Scientist: The target is a plasmid stabilization protein from Candidatus Kaiserbacteria, or possibly one domain of it, and the binder is a nanobody.

The target sequence is: MDRNQKFLKRLSNKEFDAVEHILRKILVRDTSSLDIKKLSSYKDVYRVRIGSIRIIFLDTGNHTEVLEISRRSEKTYKDF

The starting nanobody is: QVQLQESGGGLVQAGGSLRLSCAASGTTFSIDGMGWYRQAPGKEREFVAAIFDDGRIDYADSVKGRFTISRDNAKNTVYLQMNSLKPEDTAVYYCAVLLIDRPLNRFTIYWGQGTQVTVSS

Structure prediction before any mutation:
Amino acid sequence: MDRNQKFLKRLSNKEFDAVEHILRKILVRDTSSLDIKKLSSYKDVYRVRIGSIRIIFLDTGNHTEVLEISRRSEKTYKDF
Amino acid sequence: QVQLQESGGGLVQAGGSLRLSCAASGTTFSIDGMGWYRQAPGKEREFVAAIFDDGRIDYADSVKGRFTISRDNAKNTVYLQMNSLKPEDTAVYYCAVLLIDRPLNRFTIYWGQGTQVTVSS
């Protein structure tokens, strides 16, 4: 968990606005336009993509938290 | 940890009114958005209304003109004024808040425990 916290600190203002926009859509249940998939290797973890941005989030029904934000064009060493 | 406490539910006759409140505690961060949802027995949870810190408000079509959402940022509290209530408004009502910590790039949505609203014919 520790190493991903520094990764998250590097959001541009534009990227921050995109994440905020997506989370507002989730809050109002306007998710039909979102590319959301459940990550089967993890309990209650989902991926959403919009443009070049990928967001990994936890959703337990009572709690939703962003776990990782990255760009699709970058190779990752994680199963996300 | 963040806690949400809904109140104001109860039993009311059709055509009546109720006002729901939801206070958020356990956080010093400003709340980006606050919303209300409901779930009737045997149904999926559905969106009712949301209000954001930039003044944007959204309502589900089924409640427009009858329900009014508002917020008090000093108290971290969201309200739902429900007028002209119908039996089909009977449900458990939940609040939710979107917390954004911009310095830490942390984005969290918390959900409340719910308050029962029952509208009798």
């Amino acid at each position: 968990m520790d190493r991903n916290q520094k990764f998250l600190k590097r959001l541009s203002n534009k990227e921050f606005d995109a994440v905020e926009h997506i989370l507002r859509k989730i809050l109002v249940r306007d998710t039909s336009s979102l590319d959301i998939k459940k990550l089967s290797s993890y309990k209650d973890v989902y991926r959403v993509r919009i443009g070049s941005i990928r967001i990994i989030f936890l959703d337990t029904g009572n709690h939703t938290e962003v776990l990782e934000i990255s760009r699709r064009s970058e190779k990752t060493y994680k199963d996300f | 940890q963040v806690q949400l406490q809904e109140s104001g539910g109860g039993l009311v006759q059709a055509g009546g009114s109720l006002r729901l409140s939801c206070a958020a505690s356990g956080t010093t961060f400003s709340i980006d958005g606050m919303g209300w949802y409901r779930q009737a027995p045997g149904k999926e949870r559905e969106f009712v209304a949301a209000i954001f810190d930039d003044g944007r408000i959204d309502y589900a079509d089924s409640v427009k003109g009858r329900f009014t959402i508002s917020r008090d940022n000093a108290k971290n509290t969201v309200y739902l004024q429900m007028n002209s209530l119908k039996p089909e408004d009977t449900a458990v009502y939940y609040c939710a808040v979107l917390l954004i910590d911009r310095p830490l790039n942390r984005f969290t949505i918390y959900w409340g425990q719910g308050t029962q609203v029952t509208v009798s014919s």

Where do they meet?

Colleague: The target offers a helical face running through Phe16, Leu23, Arg24 and Leu27, beside a strand spanning His63 to Val66. Numbering is sequential along each chain, with no antibody scheme. All structures and binding outcomes here are computed, not measured. Each step starts from the incumbent, the best design so far, and only improvements carry forward.

Scientist: Take F107G. In CDR3, Phe107 nestles among the target's Leu11, Phe16, Val19, Leu23 and Val66, pairing backbones with Val66. What happens?

Colleague: The mutation is expected to reduce affinity. Glycine only grazes the target, and the backbone hydrogen bond disappears. Removing the ring probably leaves a hydrophobic pocket unfilled.

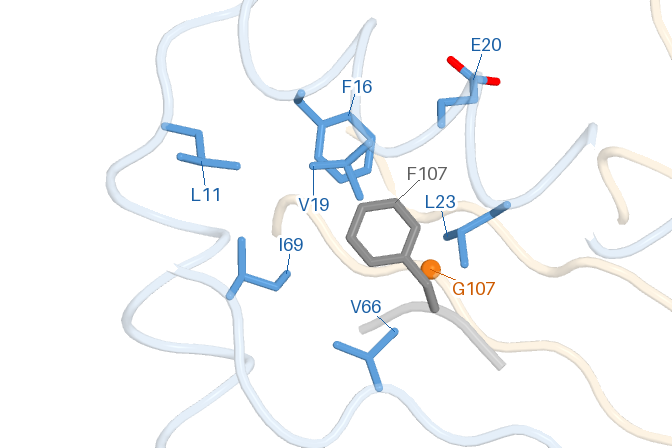
F107G is shown near target Phe16, Leu23 and Val66, with the old side chain gray, the new residue orange and target residues blue. Dashes in these pictures mark polar contacts in a single prediction; the text follows the consensus of the predictions, so the two can differ.

Scientist: What about D32Y, G33F and T108H together? In CDR1, Asp32 touches target Glu20 and forms a salt bridge with Arg24, while Gly33 grazes target Leu27. CDR3's Thr108 skims the target strand.

Colleague: A large drop in affinity is expected. The nanobody has no reliable placement, so new contacts are unknown. Crowding or the missing negative charge could matter, but this step cannot separate the causes.

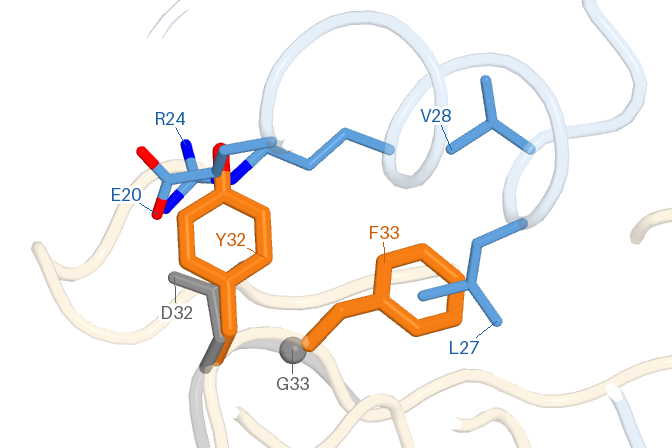
D32Y and G33F are overlaid on the earlier pose beside target Glu20, Arg24, Leu27 and Val28.

Scientist: And I109S? Ile109 in CDR3 rests against target Thr64, and their backbones hydrogen-bond.

Colleague: Predicted affinity is about the same, so isoleucine stays. Serine keeps the backbone pairing and adds hydrogen bonds to target His63 and Thr64, perhaps offsetting the lost packing.

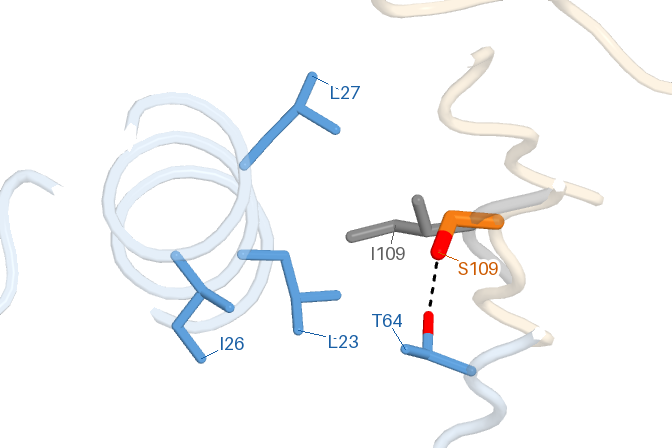
I109S appears with target Leu23, Ile26, Leu27 and Thr64.

Scientist: Asp54 in CDR2 forms a salt bridge with target Arg24. What does D54W do?

Colleague: It is expected to reduce affinity sharply, and no dependable binding arrangement emerges. Tryptophan removes a complementary charge and adds considerable bulk, and either could be responsible.

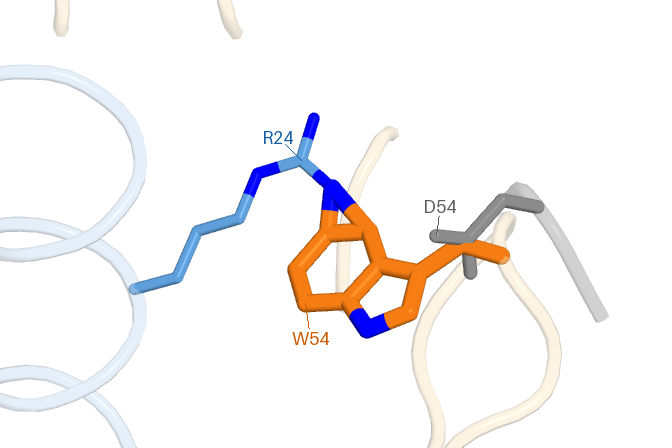
D54W is shown beside target Arg24.

Scientist: How does G33A fare, where the binder's glycine lightly brushes target Leu27?

Colleague: Expected affinity falls. Alanine makes no consistent contact, binder Asp32 loses target Glu20 and Arg24, and binder Phe52 loses target Leu27. Despite some new packing elsewhere, even a methyl group seems enough to disturb the neighbours.

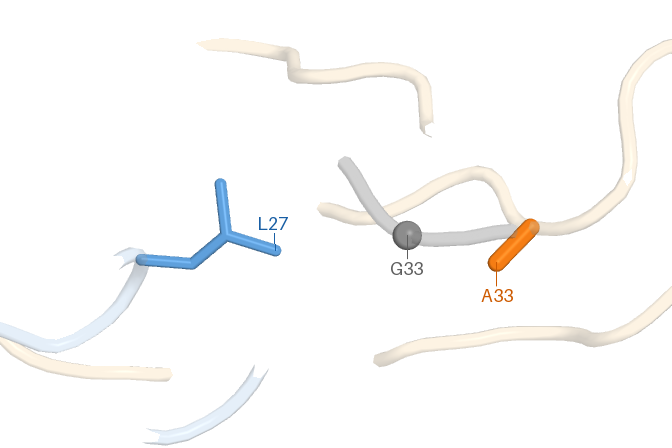
G33A is drawn next to target Leu27.

Scientist: Consider F107N, replacing the binder ring that sits among target Phe16, Val19, Leu23 and Val66.

Colleague: That is expected to reduce affinity, and the nanobody's position becomes uncertain. A small polar amide is probably a poor substitute for a ring in these nonpolar surroundings.

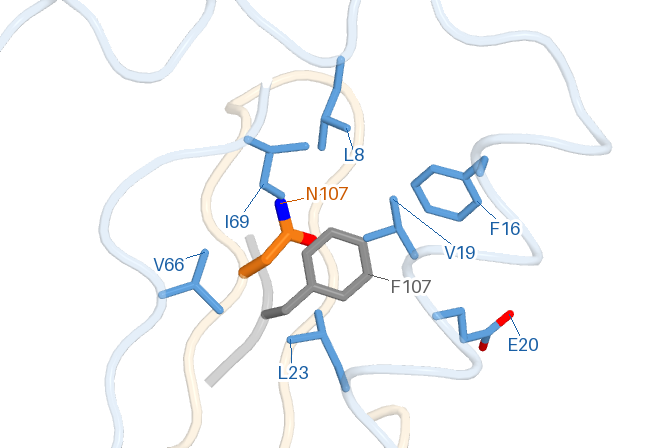
F107N appears among target Phe16, Val19, Leu23 and Val66.

Scientist: D32E lengthens the binder's acidic side chain beside target Glu20 and Arg24. What follows?

Colleague: Little change in affinity is predicted, and aspartate stays. Glutamate remains near the like-charged Glu20 but loses the salt bridge to Arg24, suggesting that this particular bridge is dispensable.

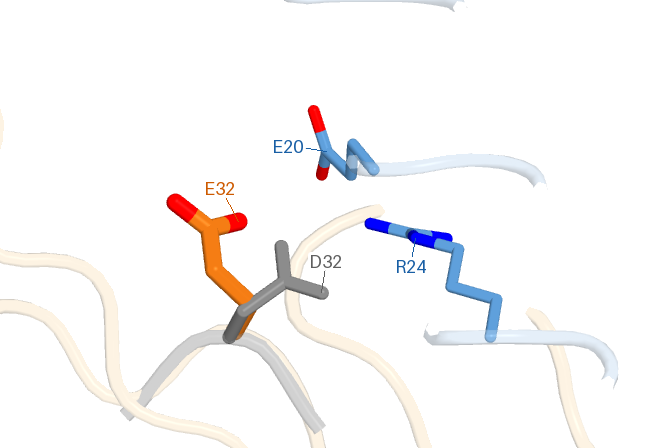
D32E is shown with target Glu20 and Arg24.

Scientist: In CDR2, Phe52 lies against target Arg24, Leu27 and Val28. What about F52L?

Colleague: The mutation is expected to reduce affinity. The modelled complex is too uncertain to read contacts from. Branched leucine may fit this patch less comfortably than a flat ring, though that is tentative.

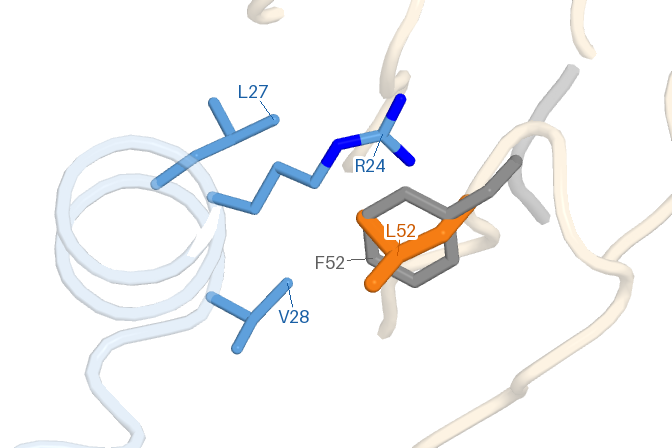
F52L is drawn with target Arg24, Leu27 and Val28.

Scientist: D101N changes a CDR3 residue with no consistent target contact. What is the prediction?

Colleague: It is expected to enhance affinity, and this design becomes the incumbent. Asparagine has no lasting contact either, and binder Ile100 loses its packing against target Glu20, so the contacts don't explain the gain. Removing the charge might alter the loop's preferred shape or its electrostatics.

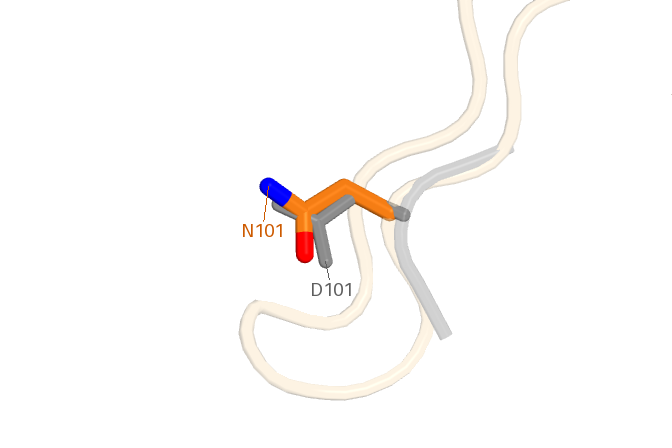
D101N is shown with no target residue close enough to draw.

Scientist: Suppose D32H, F52E and F107I come together. Binder Asp32 meets target Glu20 and Arg24, binder Phe52 covers target Arg24, Leu27 and Val28, and binder Phe107 occupies the hydrophobic pocket.

Colleague: Predicted affinity drops steeply, with no trustworthy placement. Losing the pocket's ring and putting a charge against nonpolar residues are plausible causes, but no single mutation can take the blame.

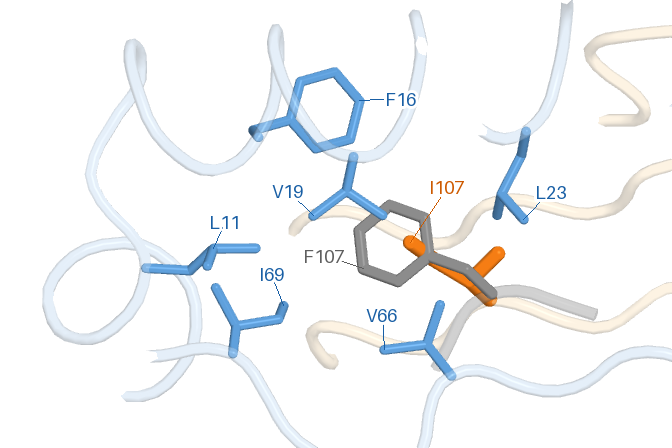
F107I is overlaid on the earlier pose among target Phe16, Val19, Leu23 and Val66.

Scientist: What of D54W, R102I and R106N? Binder Asp54 pairs with target Arg24. In CDR3, Arg102 hydrogen-bonds to target Asn13 and leans on Phe16, while binder Arg106 forms a salt bridge with target Glu65.

Colleague: Together they are expected to reduce affinity greatly, and the interface cannot be modelled with confidence. D54W is already very costly alone and could account for this, leaving the other contributions unclear.

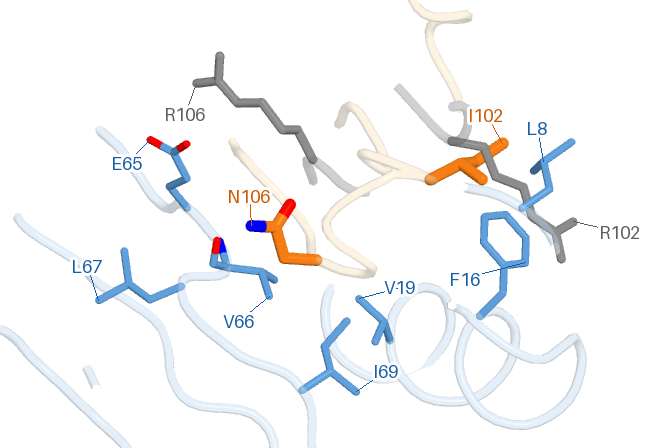
R102I and R106N are overlaid on the earlier pose near target Phe16, Glu65 and Val66.

Scientist: Tyr110 in CDR3 rests on target His63. How does Y110T compare?

Colleague: Enhanced affinity is expected, so it joins D101N in the incumbent. Threonine only skims target Asn62 and His63. Binder Thr108 gains packing against target Glu65, while binder Trp111 loses it against target Arg29. The smaller residue may let this segment settle differently along the strand.

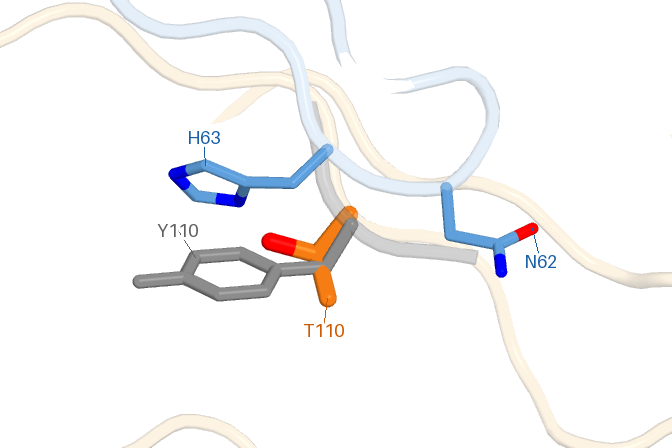
Y110T appears beside target Asn62 and His63.

Scientist: Now take R56K, A96V and T108V. CDR2's Arg56 has no persistent contact in the incumbent. In CDR3, Ala96 grazes target Leu27, and Thr108 touches target His63 and Glu65.

Colleague: This step is expected to enhance affinity, and all three mutations carry forward. Binder Val96 packs against target Leu27, binder Val108 retains contact with target Glu65, and binder Lys56 sits near the like-charged target Arg24. Some contacts vanish elsewhere, including binder Phe107's with target Leu11. Better hydrophobic coverage of Leu27 may help, as may valine's preference for strands, but neither effect is isolated.

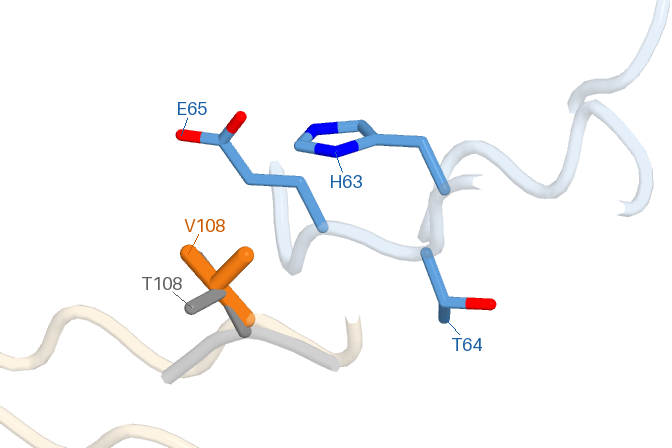
T108V is shown along target His63, Thr64 and Glu65.

Scientist: And L104I, N105L and I109V, all in CDR3? Leu104 brushes target Asn4 and Leu8, Asn105 touches target Leu11, and Ile109 now reaches target Leu23, Ile26 and Leu27 as well as Thr64.

Colleague: A large reduction in affinity is expected. Binder Ile104 has no stable contact, and Leu105 still touches target Leu11. Binder Val109 keeps its hold on target Thr64 but no longer packs against the helix. That shorter reach may matter, although the other mutations could also distort the loop.

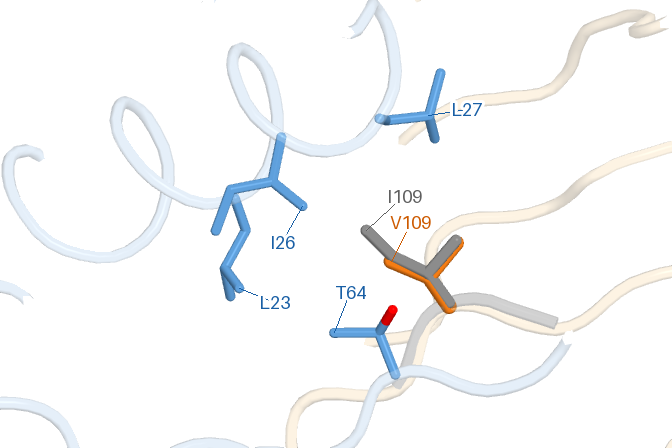
I109V is drawn with target Leu23, Ile26, Leu27 and Thr64.

Scientist: What does R102I do alone, given the binder arginine's hydrogen bond to target Asn13 and contact with Phe16?

Colleague: It is expected to leave affinity roughly unchanged, so the incumbent stands. Isoleucine loses the hydrogen bond but still lies against Phe16, suggesting that nonpolar contact suffices here.

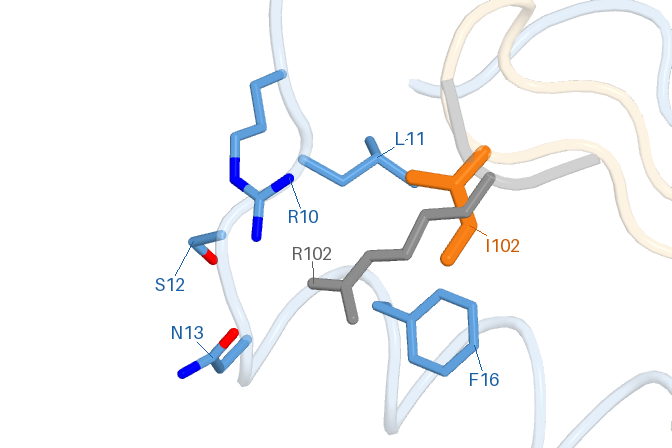
R102I appears near target Asn13 and Phe16.

Scientist: How about F52S, replacing the binder ring over target Arg24, Leu27 and Val28?

Colleague: Expected affinity is about level, and phenylalanine stays. Serine merely grazes Arg24, and binder Tyr37 loses its packing against target Leu27. The ring therefore seems inessential in this incumbent. The contacts don't explain why serine is tolerated when leucine is not, but those mutations are made in different backgrounds.

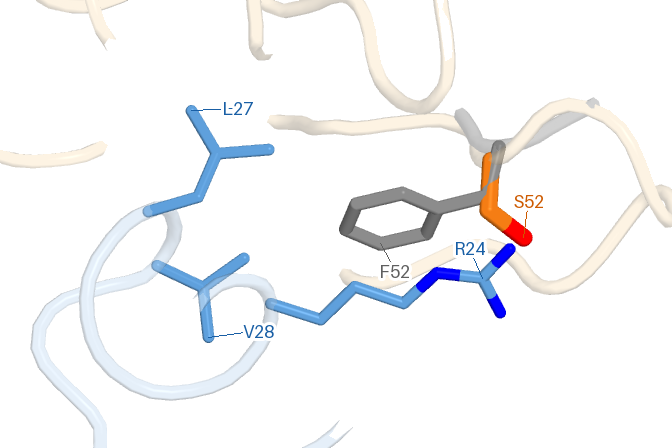
F52S is shown with target Arg24, Leu27 and Val28.

Scientist: What happens with I109Q, where the binder's isoleucine touches target Leu23, Ile26, Leu27 and Thr64?

Colleague: It is expected to reduce affinity. Glutamine retains the backbone bond to Thr64 but packs only against Leu27. Its polar end probably suits this hydrophobic patch less well. Serine's neutral result comes in an earlier design, where isoleucine has no such helix packing to lose.

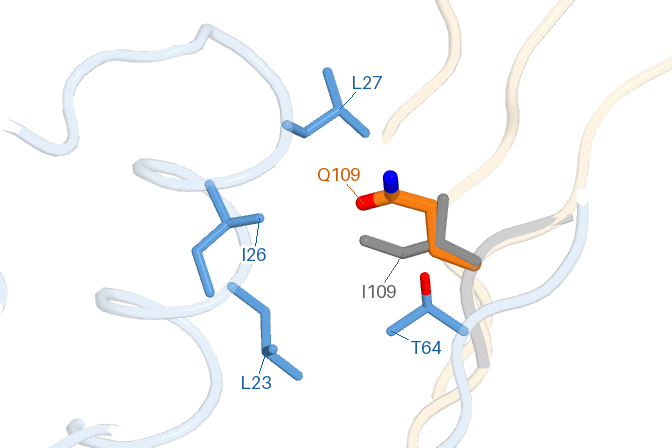
I109Q appears beside target Leu23, Ile26, Leu27 and Thr64.

Scientist: Which design is best overall?

Colleague: The incumbent carrying R56K, A96V, D101N, T108V and Y110T. Together these are expected to enhance affinity greatly over the start, and the interface is predicted with confidence.

Its sequence is: QVQLQESGGGLVQAGGSLRLSCAASGTTFSIDGMGWYRQAPGKEREFVAAIFDDGKIDYADSVKGRFTISRDNAKNTVYLQMNSLKPEDTAVYYCVVLLINRPLNRFVITWGQGTQVTVSS

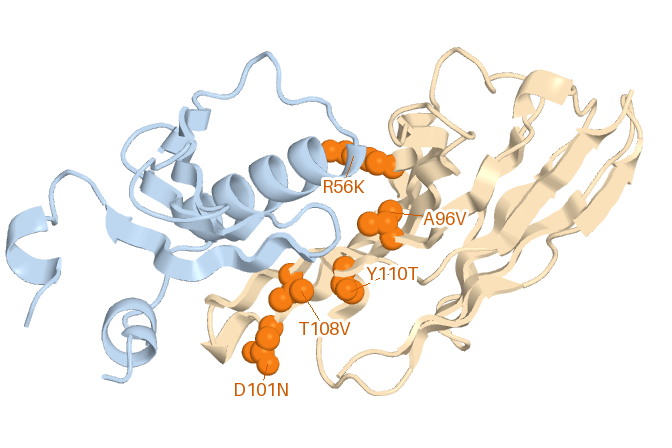
The final complex shows the target in pale blue and the binder in pale orange, with side chains that differ from the start as orange spheres.

Scientist: So what does this target want from a binder?

Colleague: The predictions favor a CDR3 that pairs its backbone with the target strand while extending hydrophobic side chains to the helix. That means an aromatic Phe107 among target Phe16, Val19, Leu23 and Val66, and, in the later designs, Ile109 against target Leu23, Ile26 and Leu27. They also favor an acidic binder Asp54 facing target Arg24, and glycine at binder position 33.

Around that core, the binder does better with neutral Asn101 and small Thr110, while Lys56, Val96 and Val108 are supported only as a group. Binder positions 32 and 102 allow some latitude, and position 52 gives mixed results. The predictions argue against small or polar replacements for the binder's Phe107, added bulk at Gly33, tryptophan in place of Asp54, and giving up Ile109's reach to the helix.